# Swapping residues in a minibinder

The target is a glyoxalase-like domain-containing protein.

Target sequence: MGIRYQVVIDTPDPNELARFWAQALGYEVENHTPLLHRMMDSGEIAADRVVRDGDRLYWLDFSAIREPQAPVDETTGIANGDRIVFQLVPEPKTAKNRLHLDVEVGPERRATEVIRLETLGATRLYDGDLGGEWTTMADPHGNEFCVQ

Starting binder: GRRREGRRPLDYEEFDELLREVEAFGFPEEETRQLMLILGSLPNEPGARRHARKFVEDPELARALRRVARRAKNPELKARAEAALELVDEVARE

Predicted structure:
């Protein structure tokens, strides 16, 4: 029916920001190790653009997170469901973002979730004008998002 | 070695469980919030030292953290409180 789309977040450190958002949302960081092995073997990616952590390989230039139960293509490690991609850019953020995520936790969990997100590295910015129906925060790289 | 391996991020249910025990101590709401900020933080994350500085500067917060470390029933809470005290001591020497 409709065309699918994918959210991509530009960041100076894709792996760091992916870990934050995976923990924030209860998502998992995608394991692209099979794809990266193949690309290194074929020469499609230079070894200095890949980071090893135990048995896993990670891109320097990308990361992604997925719903824990999303189907995964075993030959690449890429999920076939809802996911967020993180892409390396060298430029720091200089202005307010024109897009943001709404993290929907519900009114009973909002206050506790805001504190938990701060412990993960987010910063609380302000509450909503209508009596705190949401809290606006920044992720560790300054991207604004709302907890509601 | 380092103790970052023994500390990990908390999901909502784990965090809420620790929060309930801390609330049972009866601290003022803001002290409870400050306690949870340092208890939930990983010591090697950038924000953890920022939270610890508030404990260096406020004797009531420091006393509250020491009471949690001594009296916590939940082993995870106790371990986190002890780690937080070590971080506070470290920051205090700066």
């Amino acid at each position: 029916m409709g065309i699918r789309y994918q959210v991509v977040i530009d960041t100076p450190d894709p792996n760091e920001l992916a870990r934050f958002w995976a923990q924030a949302l209860g998502y998992e960081v995608e394991n692209h190790t099979p794809l990266l092995h193949r690309m290194m073997d074929s020469g499609e990616i230079a070894a200095d653009r890949v980071v090893r952590d135990g048995d896993r390989l990670y891109w320097l230039d990308f990361s992604a997170i997925r719903e824990p139960q999303a189907p995964v293509d075993e030959t690449t490690g890429i999920a076939n469901g809802d996911r967020i991609v993180f892409q390396l850019v060298p430029e720091p953020k200089t202005a307010k973002n024109r897009l943001h995520l709404d993290v929907e936790v519900g009114p009973e969990r909002r206050a506790t979730e805001v504190i938990r997100l701060e412990t993960l590295g987010a910063t609380r910015l302000y509450d909503g004008d209508l009596g705190g129906e949401w809290t606006t925060m920044a992720d560790p790289h300054g991207n604004e998002f709302c907890v509601q | 070695g380092r103790r970052r391996e023994g500390r990990r991020p908390l999901d909502y249910e784990e965090f809420d469980e620790l929060l309930r025990e801390v609330e049972a101590f009866g601290f003022p709401e803001e002290e409870t919030r400050q306690l949870m900020l340092i208890l939930g933080s990983l010591p090697n994350e950038p924000g953890a030292r920022r939270h610890a500085r508030k404990f260096v500067e406020d004797p009531e917060l420091a006393r509250a953290l020491r009471r949690v470390a001594r009296r916590a029933k939940n082993p995870e809470l106790k371990a986190r409180a002890e780690a937080a005290l070590e971080l506070v001591d470290e920051v205090a020497r700066e």

All structures and binding outcomes here are computer predictions, not measurements.

## The binder's second helix and loops

Problem: Is Leu37Lys, in the second helix, predicted to harm or help the complex?

Solution: To harm it greatly. Leu37 rests against target Ile115 and Glu118. Lysine forms a salt bridge with Glu118 but leaves Ile115, and binder Leu10 loses its backbone hydrogen bond to target Arg116. The charge pair apparently cannot repay those losses.

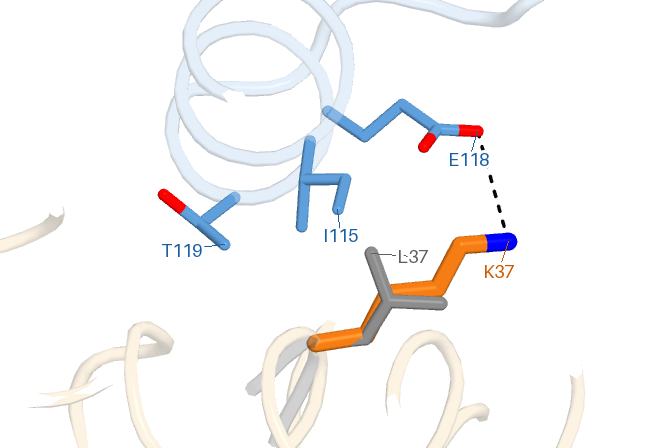
Leu37Lys beside target Ile115, Glu118 and Thr119, with the old side chain gray, the new orange and target residues blue. In every panel, a dashed line is a polar contact in that particular model; some don't hold up in repeat predictions, and the text doesn't count them.

Problem: Is Pro9Asn with Leu42Tyr, both in loops, a predicted gain or loss for binding?

Solution: Seemingly a loss. Asn9 keeps proline's contacts with target Gln23 and Leu120 and adds a hydrogen bond to Gln23, while neither residue at 42 holds the target steadily. The contacts don't explain the decline, though proline's rigidity may matter.

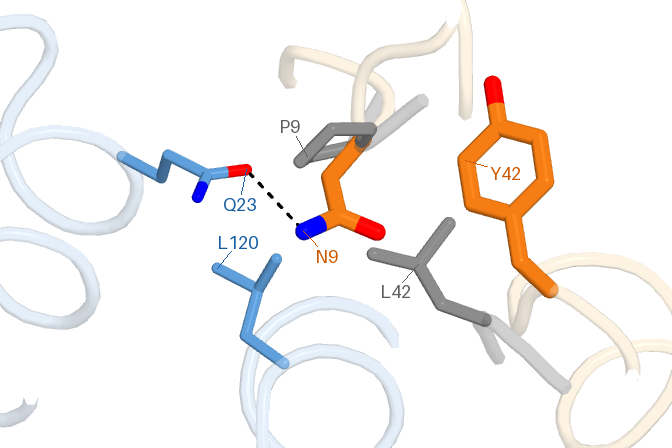
Pro9Asn and Leu42Tyr, with target Gln23 and Leu120.

Problem: Would Gly40Thr with Leu42Tyr improve on the running best?

Solution: No, a large setback is predicted, and the binder cannot be placed reliably. Gly40, in the second helix, only grazes target Thr119 and may leave little room for a side chain, but this step cannot separate the swaps.

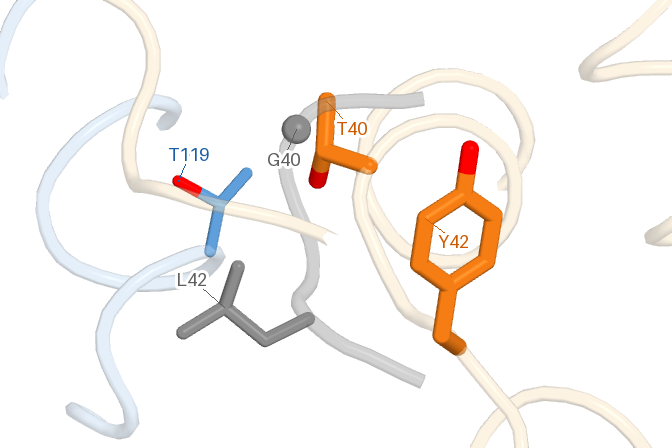
Gly40Thr and Leu42Tyr, with target Thr119.

Problem: Is Leu10Met with Leu37Val harmful or helpful to the modelled complex?

Solution: Very harmful. Loop residue 10 loses its backbone hydrogen bond to target Arg116, and the shorter Val37 no longer reaches target Ile115. New contacts, including a hydrogen bond from binder Tyr12 to target Glu113, evidently fail to compensate.

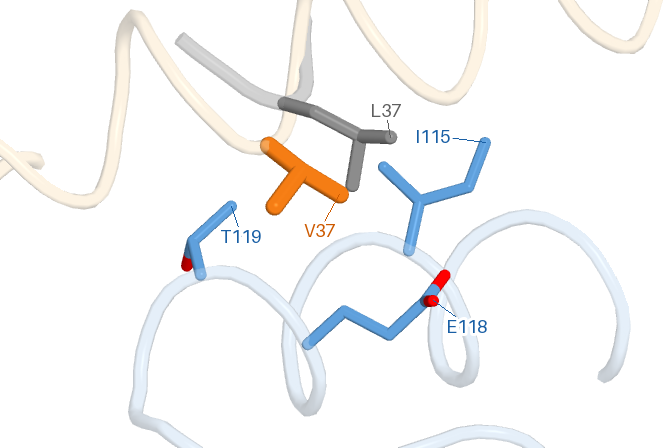
Leu37Val beside target Ile115, Glu118 and Thr119.

## The binder's first helix

Problem: Should we expect a gain or a loss from Tyr12Glu?

Solution: A heavy loss. Tyrosine lies across target Arg109, Thr112 and Glu113. Glutamate pairs with Arg109 but gives up the remaining packing and brings negative charge near Glu113. The binder's Leu10 hydrogen bond goes too, and its Phe15 leaves target Thr119.

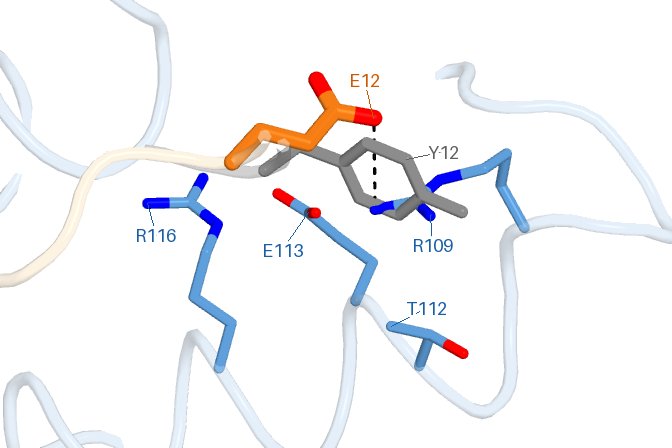
Tyr12Glu among target Arg109, Thr112, Glu113 and Arg116.

Problem: Would the opposite charge, Tyr12Arg, improve predicted binding?

Solution: No, it is a setback. Arginine pairs with target Glu113 but sits near the positive Arg109 and Arg116, and it loses Thr112. With both charges on this patch, either charged replacement meets a repelling neighbour, which may be why a neutral ring does better.

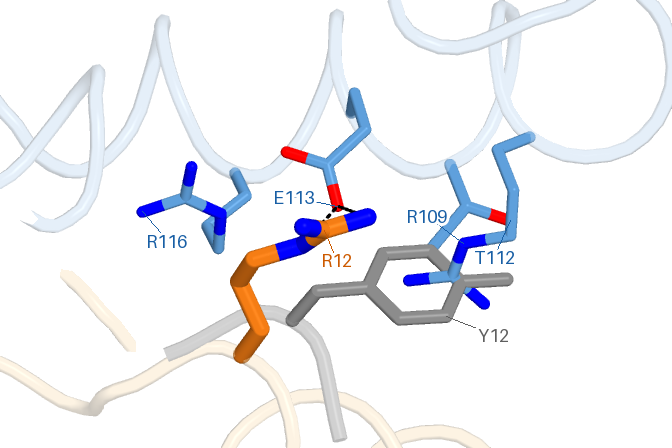
Tyr12Arg among target Arg109, Thr112, Glu113 and Arg116.

Problem: Is Tyr12Asp with Gly40Leu expected to harm or help?

Solution: To harm severely, leaving no trustworthy bound arrangement. Aspartate trades the ring for a short acid, while leucine adds bulk near target Thr119. Either could be responsible.

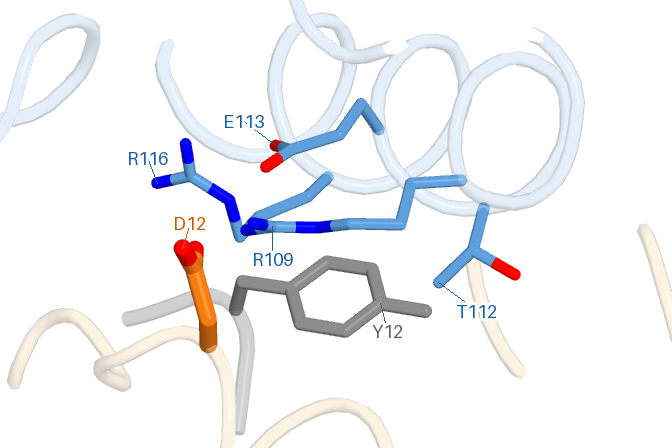
Tyr12Asp overlaid on the earlier pose, with target Arg109, Thr112, Glu113 and Arg116.

## Along the second helix and into the next loop

Problem: Is Arg33Glu with Pro43Gly a computed gain or loss?

Solution: Seemingly a gain, and both swaps enter the running best. Residue 33 still touches target Ile115, but now pairs with target Arg124 and faces like charge at Glu118, reversing arginine's situation. Loop residue 43 has no lasting contact before or after. However, binder Ser41 now meets target Thr119, and binder Asn44 hydrogen-bonds to the backbone of target Leu120. Glycine may let the loop settle, though neither swap is tested alone.

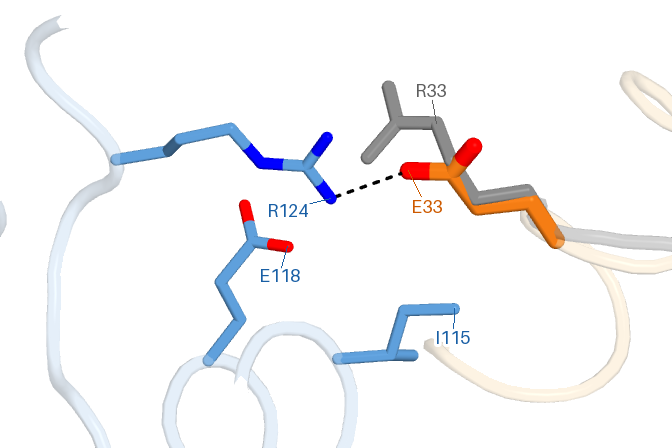
Arg33Glu beside target Ile115, Glu118 and Arg124.

Problem: Would adding Gly40Val improve the running best?

Solution: No, predicted binding falls sharply. Valine meets target Ile115 and Arg116, but the binder shifts and its Tyr12 loses target Arg109 and Thr112. The added bulk seems to push it out of position.

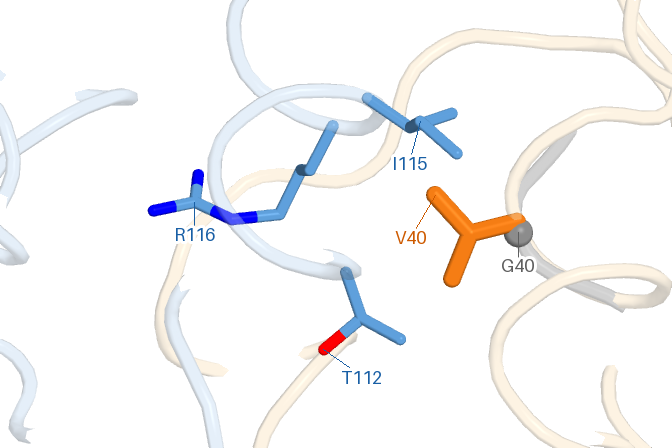
Gly40Val with target Thr112, Ile115 and Arg116, the old binder overlaid on the new pose.

Problem: Does Ser41Thr with Asn44His harm or help the predicted complex?

Solution: It harms it badly. Thr41 keeps serine's contact with target Thr119, but His44 loses the hydrogen bond to target Leu120 and merely brushes Gln23. That lost bond is a plausible cause, as is threonine's extra methyl group.

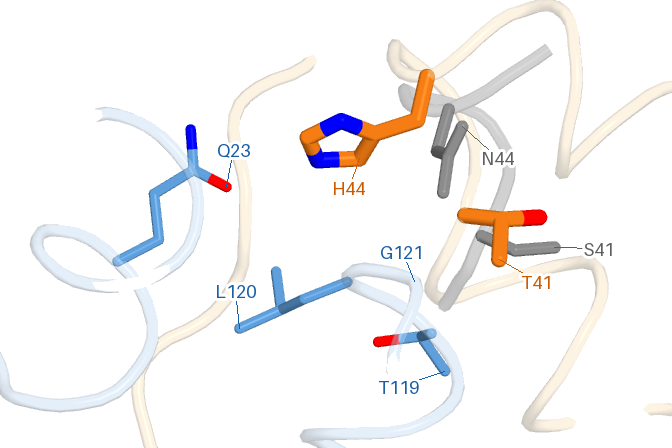
Asn44His and Ser41Thr, with target Gln23, Thr119, Leu120 and Gly121.

Problem: Is Gly40Thr by itself a gain or a loss?

Solution: A large predicted loss, with no dependable placement of the binder. This step isolates the swap and, together with valine, suggests that a branched side chain does not fit here, whether polar or nonpolar.

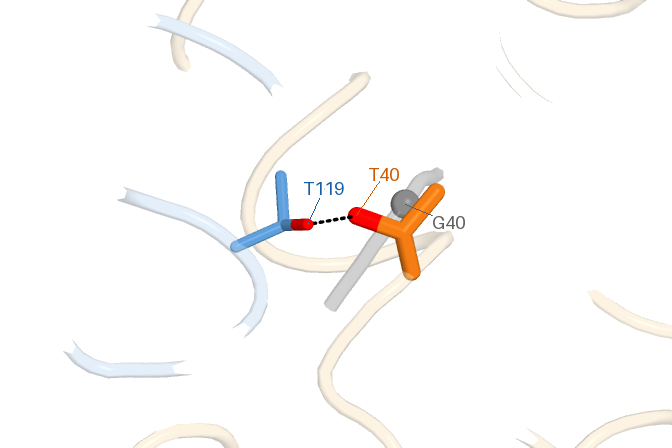
Gly40Thr beside target Thr119.

## The first helix and the loop before it

Problem: Would Tyr12Phe with Ile38Val improve modelled binding?

Solution: Yes, and both are carried forward. Phenylalanine keeps the ring against target Arg109, Thr112 and Glu113, so the hydroxyl appears dispensable. Binder Glu13 also gains a salt bridge with Arg109. Residue 38, in the second helix, makes no steady contact in either form, but it could contribute indirectly.

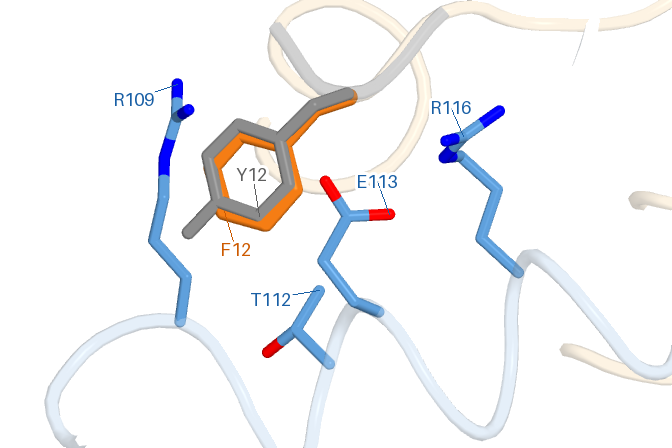
Tyr12Phe among target Arg109, Thr112, Glu113 and Arg116.

Problem: Is the loop swap Arg7Leu predicted to be harmful or helpful?

Solution: Helpful, so it joins the running best. Neither side chain engages the target consistently, and the contacts leave the gain unexplained.

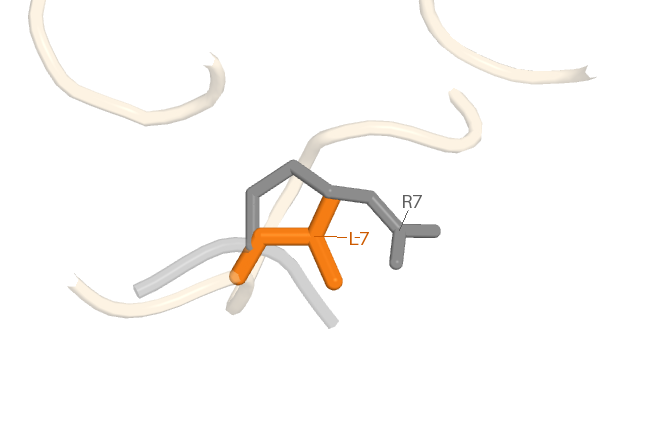
Arg7Leu, with no target residue near enough to draw.

Problem: Does Phe12Trp bring a gain or a loss in computed binding?

Solution: A steep loss. Tryptophan touches the same target residues, but binder Glu13 loses its bridge to target Arg109, and binder Phe15 parts from target Thr119. The larger ring probably displaces its neighbours.

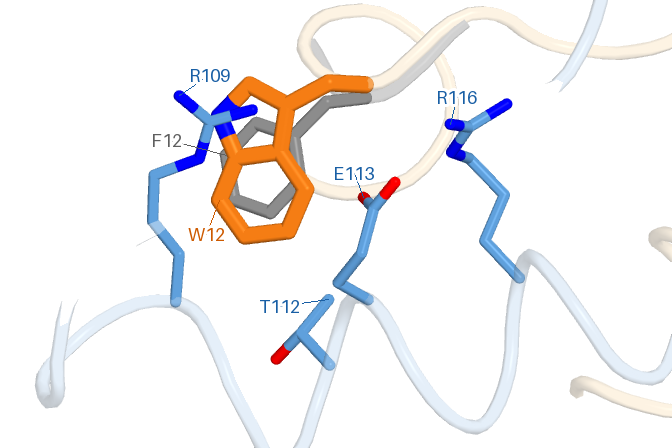
Phe12Trp among target Arg109, Thr112, Glu113 and Arg116.

Problem: Would Pro9Arg with Phe12Leu improve on the running best?

Solution: No, a major setback is predicted. Arg9 keeps proline's contacts and hydrogen-bonds to target Gln23, but Leu12 abandons the ring's patch for target Arg116. The binder's Leu10 hydrogen bond and Glu13 salt bridge also disappear. Leucine may substitute poorly for a flat ring, although removing proline could hurt too.

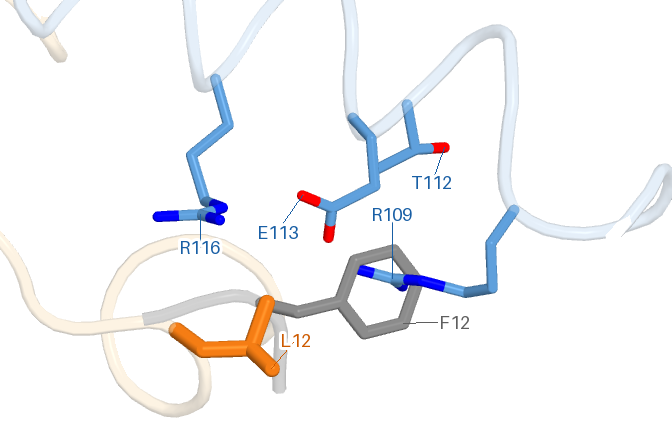
Phe12Leu among target Arg109, Thr112, Glu113 and Arg116.

## Polar positions across the helices

Problem: Is Glu33Arg with Arg53Glu harmful or helpful?

Solution: Neither; the prediction is roughly neutral, and the running best stays. Arg33 again pairs with target Glu118 and faces like charge at Arg124, still touching Ile115. Residue 53, in the third helix, holds no contact either way. Position 33 seems to accept either charge, since each finds a partner.

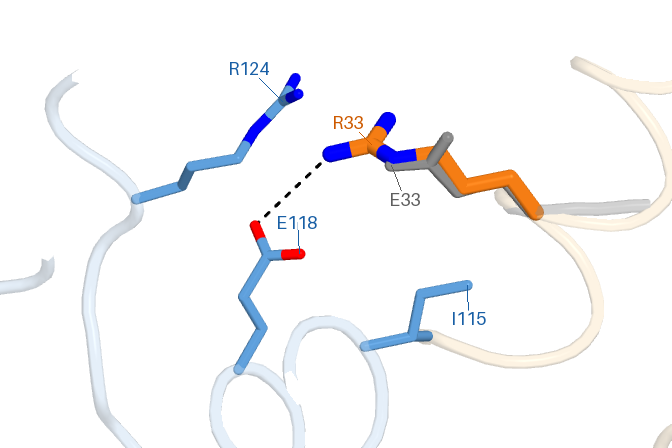
Glu33Arg beside target Ile115, Glu118 and Arg124.

Problem: Is Asp16Pro with Ser41Thr an expected gain or loss?

Solution: A large loss, with no convincing bound structure. Asp16 only skims target Thr112, but proline lacks a backbone amide hydrogen and may disrupt the first helix. Thr41 could also crowd target Thr119.

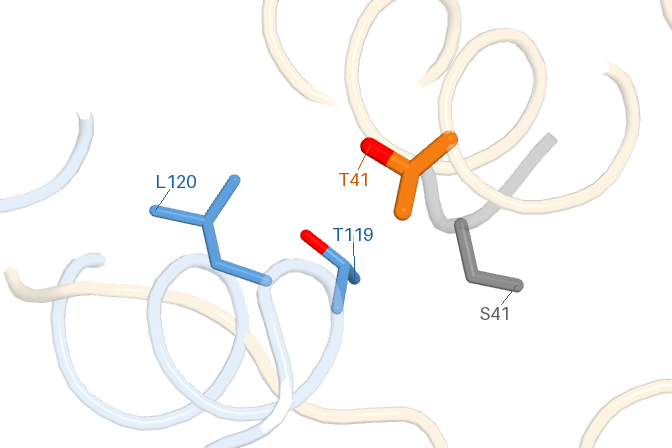
Ser41Thr overlaid on the earlier pose, with target Thr119 and Leu120.

## The whole interface

The overall best carries Arg7Leu, Tyr12Phe, Arg33Glu, Ile38Val and Pro43Gly. It is predicted to bind far better than the start, with a confidently modelled interface.

Final binder: GRRREGLRPLDFEEFDELLREVEAFGFPEEETEQLMLVLGSLGNEPGARRHARKFVEDPELARALRRVARRAKNPELKARAEAALELVDEVARE

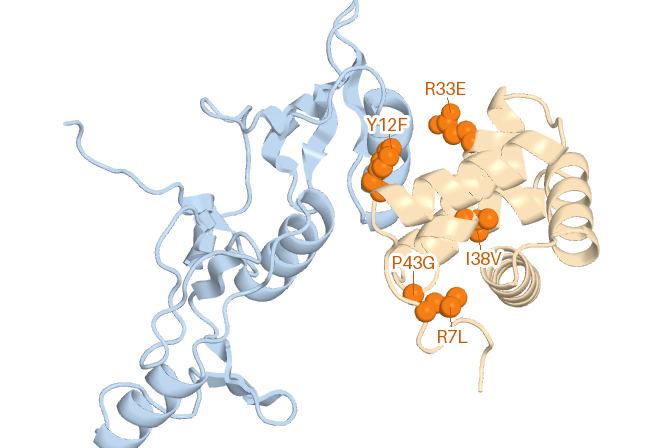
The final complex, with the target pale blue, the binder pale orange and changed side chains as orange spheres.

The predictions favor nonpolar packing along the target helix from Arg109 to Leu120. Binder Phe12 covers a patch of mixed charge, Phe15 spans target Thr112, Ile115, Arg116 and Thr119, Leu19 meets target Thr112, and Leu37 reaches target Ile115 and Glu118. Binder Pro9 and the small Ser41 extend the packing.

Around this core they favor polar links: salt bridges from binder Glu13 and Glu33 to target Arg109 and Arg124, a backbone hydrogen bond from binder Leu10 to target Arg116, and hydrogen bonds from binder Asn44 to the backbone of target Thr119 and Leu120. Arginine may serve equally at 33.

On the binder, they favor keeping glycine at 40 and avoiding charge or tryptophan at 12 and lysine at 37. Paired swaps also cast doubt on replacing Pro9, Ser41 or Asn44, shortening Leu37, or putting proline at 16. Against this target, a new salt bridge appears to be a poor trade for existing packing.